# Reading a minibinder's interface with a TY-Chap domain protein

The target is a TY-Chap C-terminal domain-containing protein from Gordonia, and the sequence used here may be just one domain of it.

Target sequence: MGVSDELERLVTLSRRHIEQVCADETQIPEFIELCREKFDEHLVDYEENLDEDDVEAQHHWQEAVAWRETAAILTTMVSRTAAHRRSA

The starting minibinder has 94 residues: SEELIKAVEKLRRILEENGGNEDAVLAVFRELQFLFNPDGPGSSISREALEAFARAYEVLIDVIKENFPDSPEMQKILKPAEEDYAAIQELLAQ

Folding the sequences together gives this model.
Amino acid sequence: MGVSDELERLVTLSRRHIEQVCADETQIPEFIELCREKFDEHLVDYEENLDEDDVEAQHHWQEAVAWRETAAILTTMVSRTAAHRRSA
Amino acid sequence: SEELIKAVEKLRRILEENGGNEDAVLAVFRELQFLFNPDGPGSSISREALEAFARAYEVLIDVIKENFPDSPEMQKILKPAEEDYAAIQELLAQ
């Protein structure tokens, strides 16, 4: 799976943020933290709507999942880069 | 995956050591929700990691039931925690 394919799945990041990740991989940890903050915000809203409003709870769950996926992709990119440096 | 296993096992230990603190339990629940990503790309979770998640969720569920039976906030998250535990067990059965 190539880097281009992974970038296309960063659906929660703006085009400008994706360009920043491509240009400076040292910023990836900050974007992972952003993803975590957004995940937590939606997870709290999901929790607040459980047993109250299923449609709203599901909306927040879907948003949280999207941020989690973006964080997972960014984490993979960091791990690959670190491993590459050690083996080079 | 070794790093994931270490993180999940650390969360289980936090639950065992801090299970009387609602804020700590809730923080661990949210961290587990963040780390358990069965739908992600290349997210084939190893059997060892699934077993670590199962152990952590089992402790989480036990702590909520035993320590917070009268806390509406804690009881509210019990259902999603049990659903994740069931999903983990289904994956382990494959």

The site is almost entirely helical. The target offers hydrophobic side chains such as Phe39, Leu43 and Trp61, alongside the positive Arg36 and Arg68 and the negative Glu47, Glu48 and Glu69. Nothing here is measured: the structures are computed, and every effect on binding is a prediction model's verdict on the interface.

Each variant is made from, and compared with, the best design so far, called the parent sequence. Edited residues always belong to the binder.

## 1. Positions 34 and 37

What happens if we change Phe34 to Asp and Asn37 to Met? The pair is predicted to be very harmful. In the parent sequence, Phe34 on helix 2 lies against target Arg36, Phe39, Arg68 and Ala71, and the loop residue Asn37 also meets that Arg68. The variant cannot be placed reliably. Putting a charge where an aromatic ring sits is a likely cost, though neither edit is tested alone.

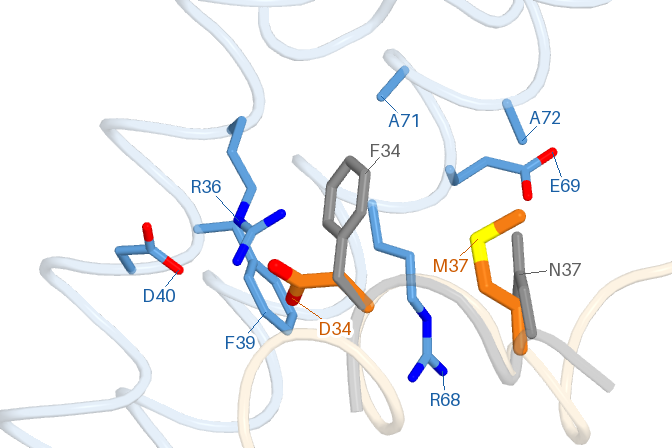
Asn37 to Met and Phe34 to Asp, laid onto the parent sequence's pose near target Phe39 and Arg68, with old side chains gray, new ones orange and target residues blue. In every panel, a dashed line is a polar contact in that particular model; only those that persist from model to model count as bonds in the text.

## 2. Positions 29 and 40

How about Phe29 to Asp with Gly40 to Asn? This is predicted to be harmful, and the binder's position becomes uncertain. Phe29 on helix 2 only grazes target Glu47, as the loop's Gly40 does target Glu69. Such light contacts explain little, although aspartate might repel the nearby glutamate.

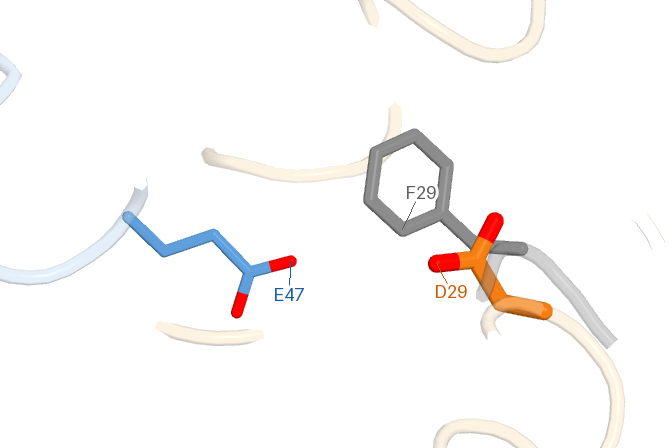
Phe29 to Asp beside target Glu47.

## 3. Positions 29, 30, 33 and 80

What follows from Phe29 to Val, Arg30 to Pro, Gln33 to Phe and Pro80 to Ala? Together they are predicted to be harmful. No dependable complex emerges, whereas in the parent sequence Arg30 forms a salt bridge with target Glu47 and Gln33 rests on target Phe39 and Leu43. Proline is one suspect, since it removes the charge and tends to break helices.

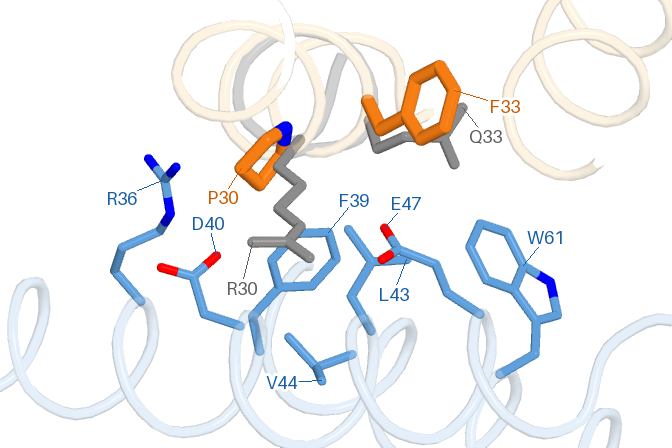
Arg30 to Pro and Gln33 to Phe, laid onto the parent sequence's pose near target Phe39, Leu43 and Glu47.

## 4. Position 33

And Gln33 to His by itself? The prediction is that it is harmful. Glutamine touches target Phe39 and Leu43 and makes a backbone hydrogen bond to target Arg68; with histidine, the model finds no convincing arrangement. A rigid, polar ring may fit this hydrophobic patch less well than a flexible chain.

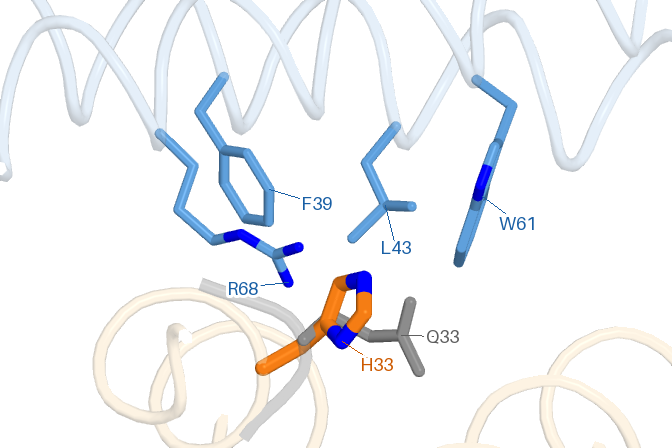
Gln33 to His among target Phe39, Leu43, Trp61 and Arg68.

## 5. Positions 41 and 76

What would you expect of Pro41 to Arg and Lys76 to Tyr? They are predicted to be severely harmful, leaving the docking unresolved. Before the edits, the loop's Pro41 leans on target Glu69 and Ile73, while Lys76 on helix 4 touches target Leu50 and hydrogen-bonds to the backbone of target Glu47. Losing either the loop's stiffness or that bond could matter.

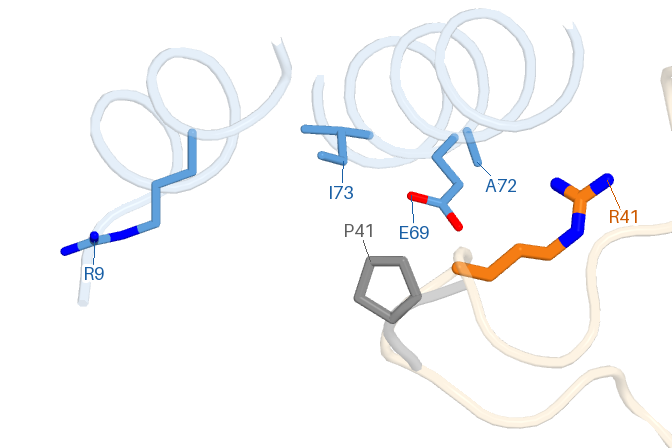
Pro41 to Arg near target Glu69, Ala72 and Ile73.

## 6. Positions 33 and 40

Where do Gln33 to Met and Gly40 to His take us? They are predicted to be very helpful, and this variant becomes the parent sequence. Met33 keeps the contacts with target Leu43 and Arg68 and trades target Phe39 for Trp61. His40 hydrogen-bonds to target Glu69 and touches target Ala72, though binder Pro41 leaves target Ile73. Flexible, nonpolar methionine plausibly suits the hydrophobic patch, but either edit could supply the gain.

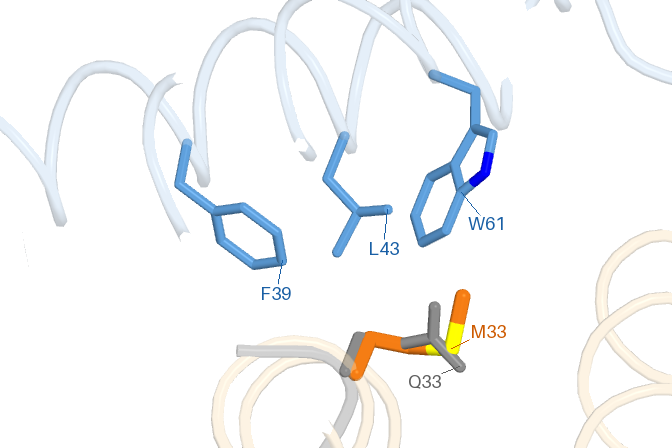
Gln33 to Met with target Phe39, Leu43 and Trp61.

## 7. Positions 30, 33, 36 and 37

What if we combine Arg30 to His, Met33 to Glu, Phe36 to Gln and Asn37 to Val? The set is predicted to be very harmful, and it yields no trustworthy pose. In the parent sequence, Arg30 pairs with target Glu47, Met33 meets target Leu43 and Trp61, and the other two engage target Arg68. Giving up a salt bridge while pushing an acid against nonpolar surface probably contributes.

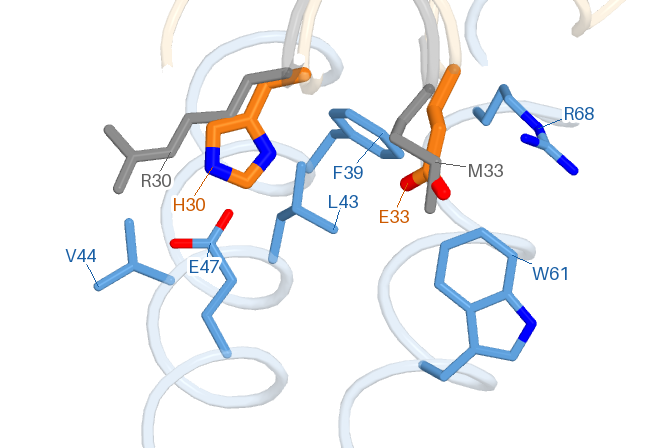
Arg30 to His and Met33 to Glu, laid onto the parent sequence's pose near target Leu43, Glu47 and Trp61.

## 8. Positions 23, 34, 44 and 80

How do Asp23 to Glu, Phe34 to Trp, Ser44 to Asp and Pro80 to Asp fare? The combination is predicted to be strongly harmful. Trp34 keeps phenylalanine's neighbours, but the binder shifts: position 80 lets go of target Leu50, and contacts with target Glu47 and Glu69 thin out. Glu23 and Asp44 have little or no contact. Extra negative charge may suit this acidic target poorly, though no edit can be singled out.

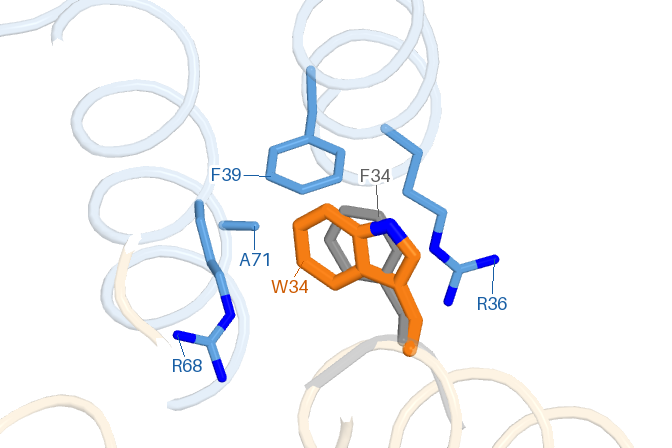
Phe34 to Trp near target Arg36, Phe39, Arg68 and Ala71, with the old binder laid onto the new pose.

## 9. Position 11

What does Leu11 to Ala do? It is predicted to be helpful and joins the parent sequence. Neither side chain at this helix 1 position makes lasting contact with the target, so the contacts do not explain the gain.

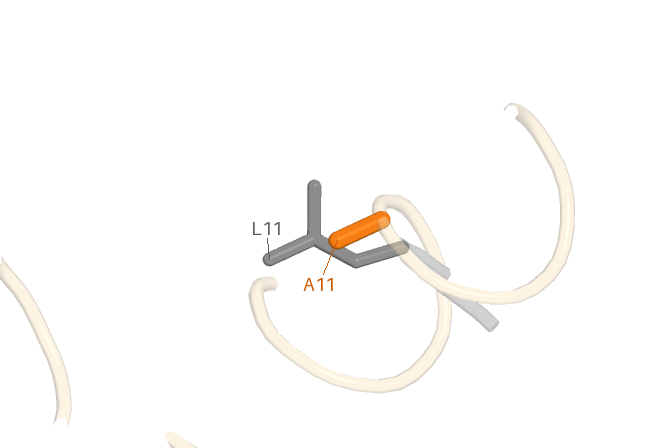
Leu11 to Ala, with no target residue close enough to draw.

## 10. Positions 31 and 33

What comes of Glu31 to Arg and Met33 to Arg? These edits are predicted to be very harmful, with no clear placement of the binder. Glu31 ordinarily forms a salt bridge with target Arg36, so reversing its charge likely brings repulsion. Arg33 also puts a charge where methionine meets target Leu43 and Trp61.

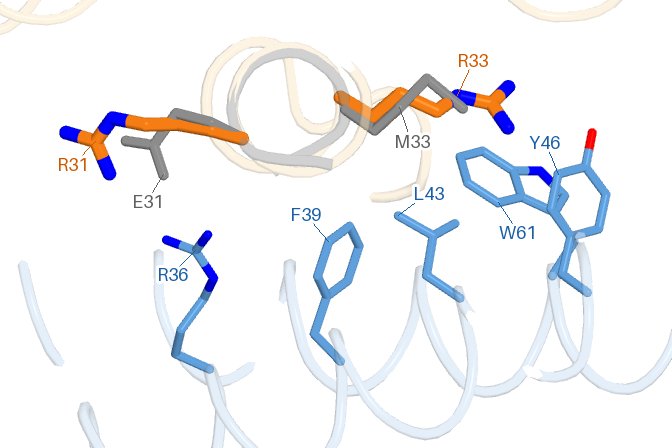
Met33 to Arg and Glu31 to Arg, laid onto the parent sequence's pose near target Arg36, Leu43 and Trp61.

## 11. Positions 29 and 41

How would you rate Phe29 to Tyr with Pro41 to Asn? The two are predicted to be harmful. Tyr29 stays against target Glu47 and adds a hydrogen bond to it, while position 41 swaps a faint contact with target Glu69 for one with target Arg9. An extra hydrogen bond need not improve a design, perhaps because its partners must first shed water.

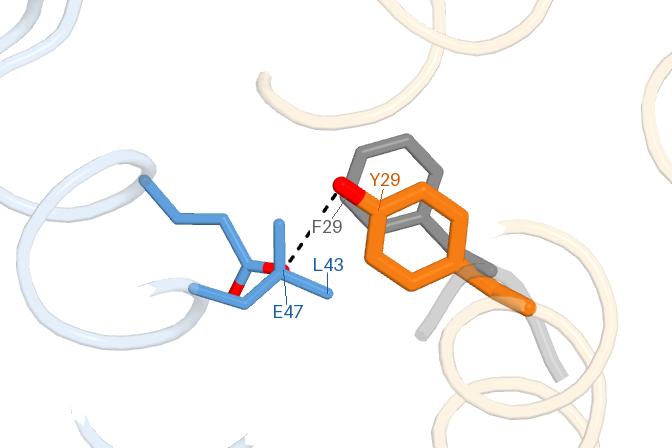
Phe29 to Tyr beside target Leu43 and Glu47.

## 12. Positions 19, 34, 40 and 73

What about Gly19 to Pro, Phe34 to Trp, His40 to Gly and Glu73 to Lys? This set is predicted to be helpful, and all four edits enter the parent sequence. Trp34 keeps the old ring's contacts and reaches target Cys35. On helix 4, position 73 now touches target Glu47 and forms a salt bridge with target Glu48. Pro19 stays off the interface, and Gly40 gives up histidine's hydrogen bond.

Elsewhere, binder Leu26, Phe29 and Arg30 gain contact with target Glu47, Tyr46 and Val44 respectively, while Lys76 loses its bonds to the backbone of target Glu47 and Glu48. The larger ring and the better-matched charge are both plausible contributors.

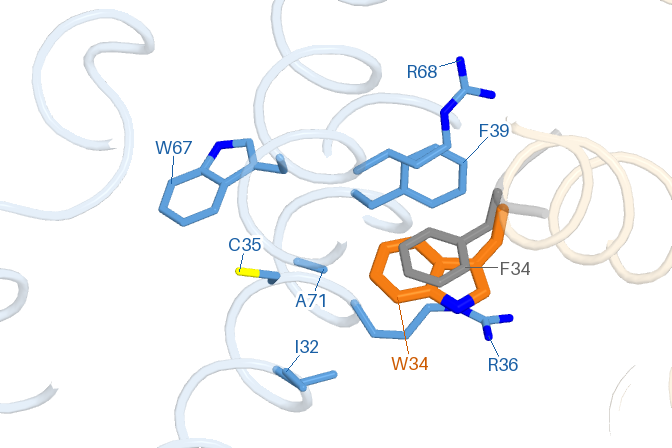
Phe34 to Trp among target Cys35, Arg36, Phe39, Arg68 and Ala71.

## 13. Positions 29 and 34

What if we now change Phe29 to Val and Trp34 to Phe? That is predicted to be harmful. Position 29 loses target Tyr46 and merely brushes target Glu47, and position 34 no longer reaches target Cys35. Smaller side chains seem to fill the interface less well, even though binder Ile77 picks up target Leu50.

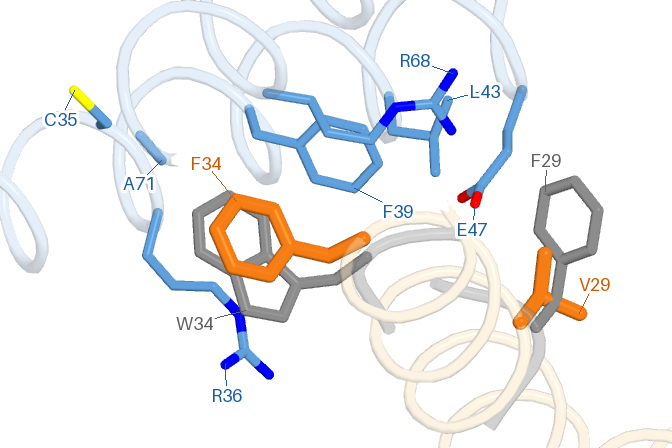
Trp34 to Phe and Phe29 to Val near target Cys35, Phe39 and Glu47.

## 14. Position 30

What is the effect of Arg30 to Leu? This single edit is predicted to be very harmful. Leucine still touches target Leu43 but loses target Val44 and the salt bridge to target Glu47. The bridge from binder Lys73 to target Glu48 disappears too, suggesting that arginine's reach and charge help hold neighbouring contacts in place.

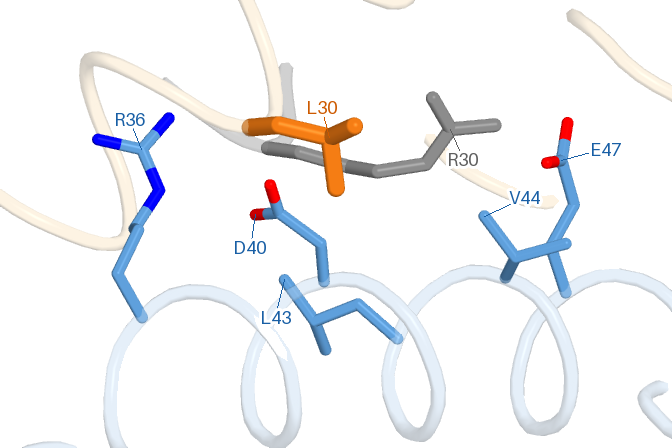
Arg30 to Leu with target Leu43, Val44 and Glu47.

## 15. Positions 26, 37, 40 and 41

How do Leu26 to Asp, Asn37 to Asp, Gly40 to Tyr and Pro41 to Asn add up? On balance they are predicted to be harmful. Asp37 gains a salt bridge to target Arg68, and Tyr40 takes over proline's contacts with target Ala72 and Ile73. But Asp26 sits near target Glu47, Asp37 lies near target Glu69, and binder Arg30 loses its salt bridge. Repulsion may outweigh the gains.

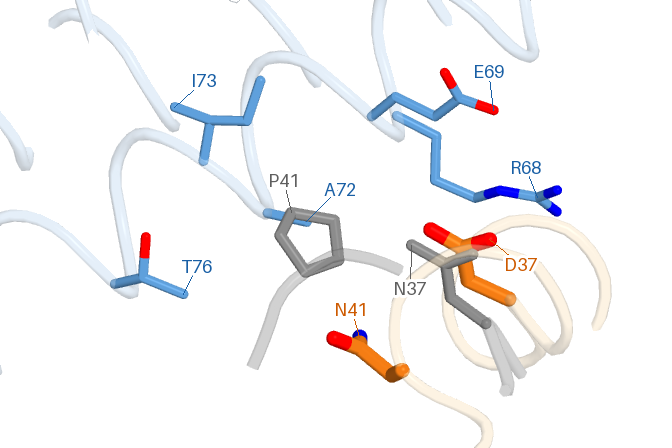
Asn37 to Asp and Pro41 to Asn near target Arg68, Glu69, Ala72 and Ile73.

## 16. Positions 66 and 89

What do you make of Glu66 to Lys and Gln89 to Leu? They are predicted to be harmless, leaving binding about the same, and are not carried forward. These positions, on helices 3 and 4, have no lasting target contact before or after, which fits the neutral result.

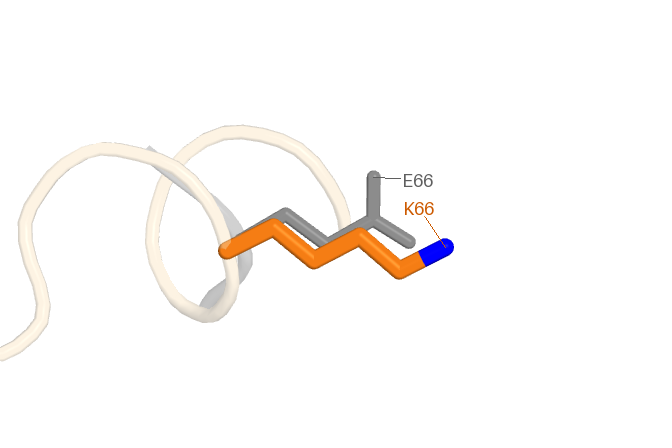
Glu66 to Lys, with no target residue near enough to show.

## 17. Position 29

How does Phe29 to Tyr do alone? The added hydroxyl is predicted to be harmful. The ring moves from target Tyr46 to target Glu47, which loses its packing with binder Leu26 and Lys73, and binder Arg30 leaves target Val44. The polar tip appears to disturb the surrounding fit.

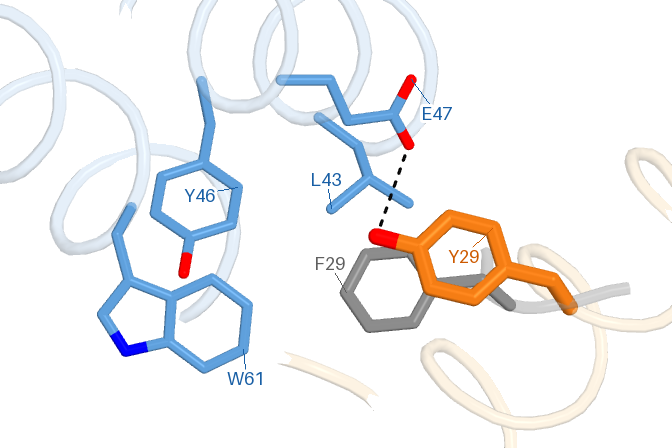
Phe29 to Tyr among target Leu43, Tyr46, Glu47 and Trp61.

## 18. Positions 30 and 37

What happens with Arg30 to Gln and Asn37 to Asp? The variant is predicted to be harmful to binding. Gln30 replaces the salt bridge to target Glu47 with a hydrogen bond and loses target Val44, while Asp37 adds a salt bridge to target Arg68. The new charge pair apparently cannot make up for the arginine.

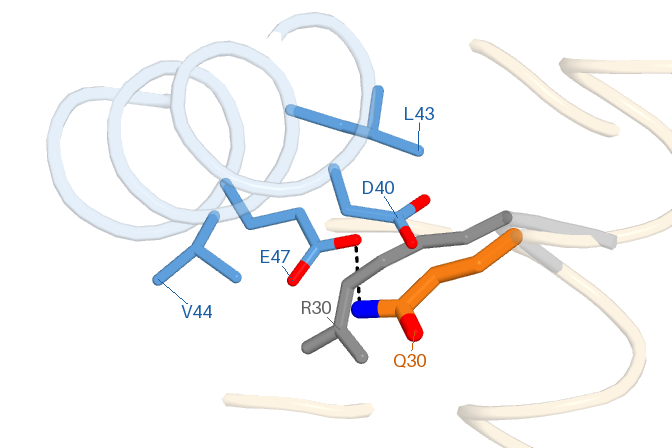
Arg30 to Gln beside target Leu43, Val44 and Glu47.

## 19. Positions 26, 29, 37 and 76

Where do Leu26 to Ala, Phe29 to Tyr, Asn37 to Asp and Lys76 to Ile lead? They are predicted to be very harmful. Tyr29 hydrogen-bonds to target Glu47 and Asp37 pairs with target Arg68. However, Ala26 drops out of contact, Ile76 cannot keep lysine's bond to the backbone of target Leu50, and binder Lys73 loses target Glu47 and Glu48. A looser hold on this acidic stretch is a plausible cause.

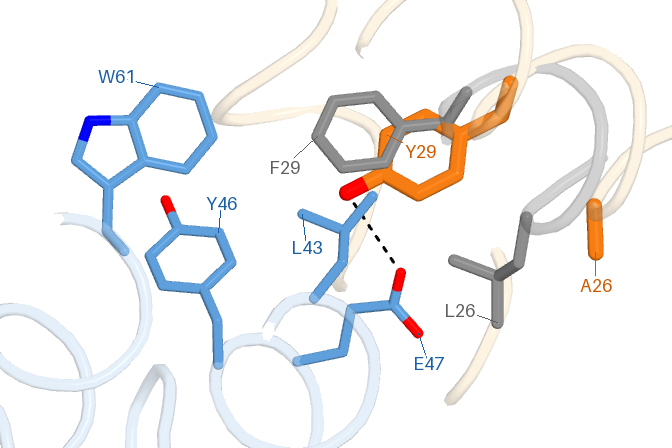
Phe29 to Tyr and Leu26 to Ala near target Leu43, Tyr46 and Glu47.

## What the target asks of a binder

The best design is variant 12, predicted to bind far better than the start. It carries Leu11 to Ala, Gly19 to Pro, Gln33 to Met, Phe34 to Trp and Glu73 to Lys, and its interface is modelled with confidence.

Its sequence: SEELIKAVEKARRILEENPGNEDAVLAVFRELMWLFNPDGPGSSISREALEAFARAYEVLIDVIKENFPDSPKMQKILKPAEEDYAAIQELLAQ

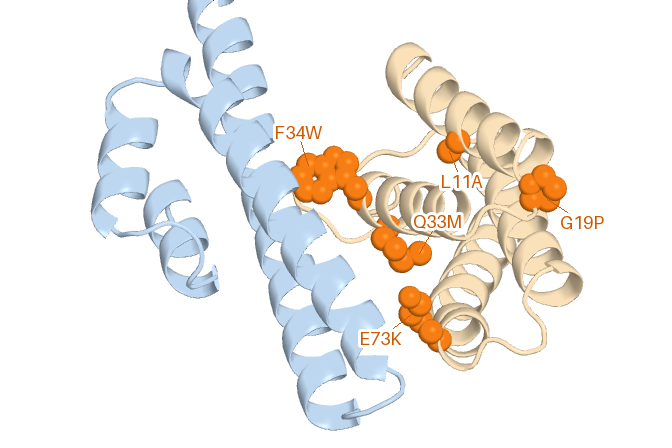
The whole final complex, with the target pale blue, the binder pale orange and side chains that differ from the start as orange spheres.

The predictions favor an interface built on binder helix 2. They prefer a flexible, nonpolar Met33 against target Phe39, Leu43 and Trp61, a large aromatic at 34 among target Cys35, Arg36, Phe39, Arg68 and Ala71, and a plain phenyl ring at 29 against target Tyr46. In the following loop, Phe36 and Asn37 engage target Arg68, and Pro41 covers target Glu69, Ala72 and Ile73.

Around this core they favor matched charges: binder Arg30 with target Glu47, binder Glu31 with target Arg36, and binder Lys73 with target Glu48, while Lys76 bonds to the target's backbone. Single edits support Arg30 and Phe29 directly, whereas most other preferences are inferred from combinations.

The predictions argue against charges at binder positions 33 and 34, histidine at 33, tyrosine at 29, acids beside the target's glutamates, and any new polar bond that comes at the cost of Arg30's salt bridge.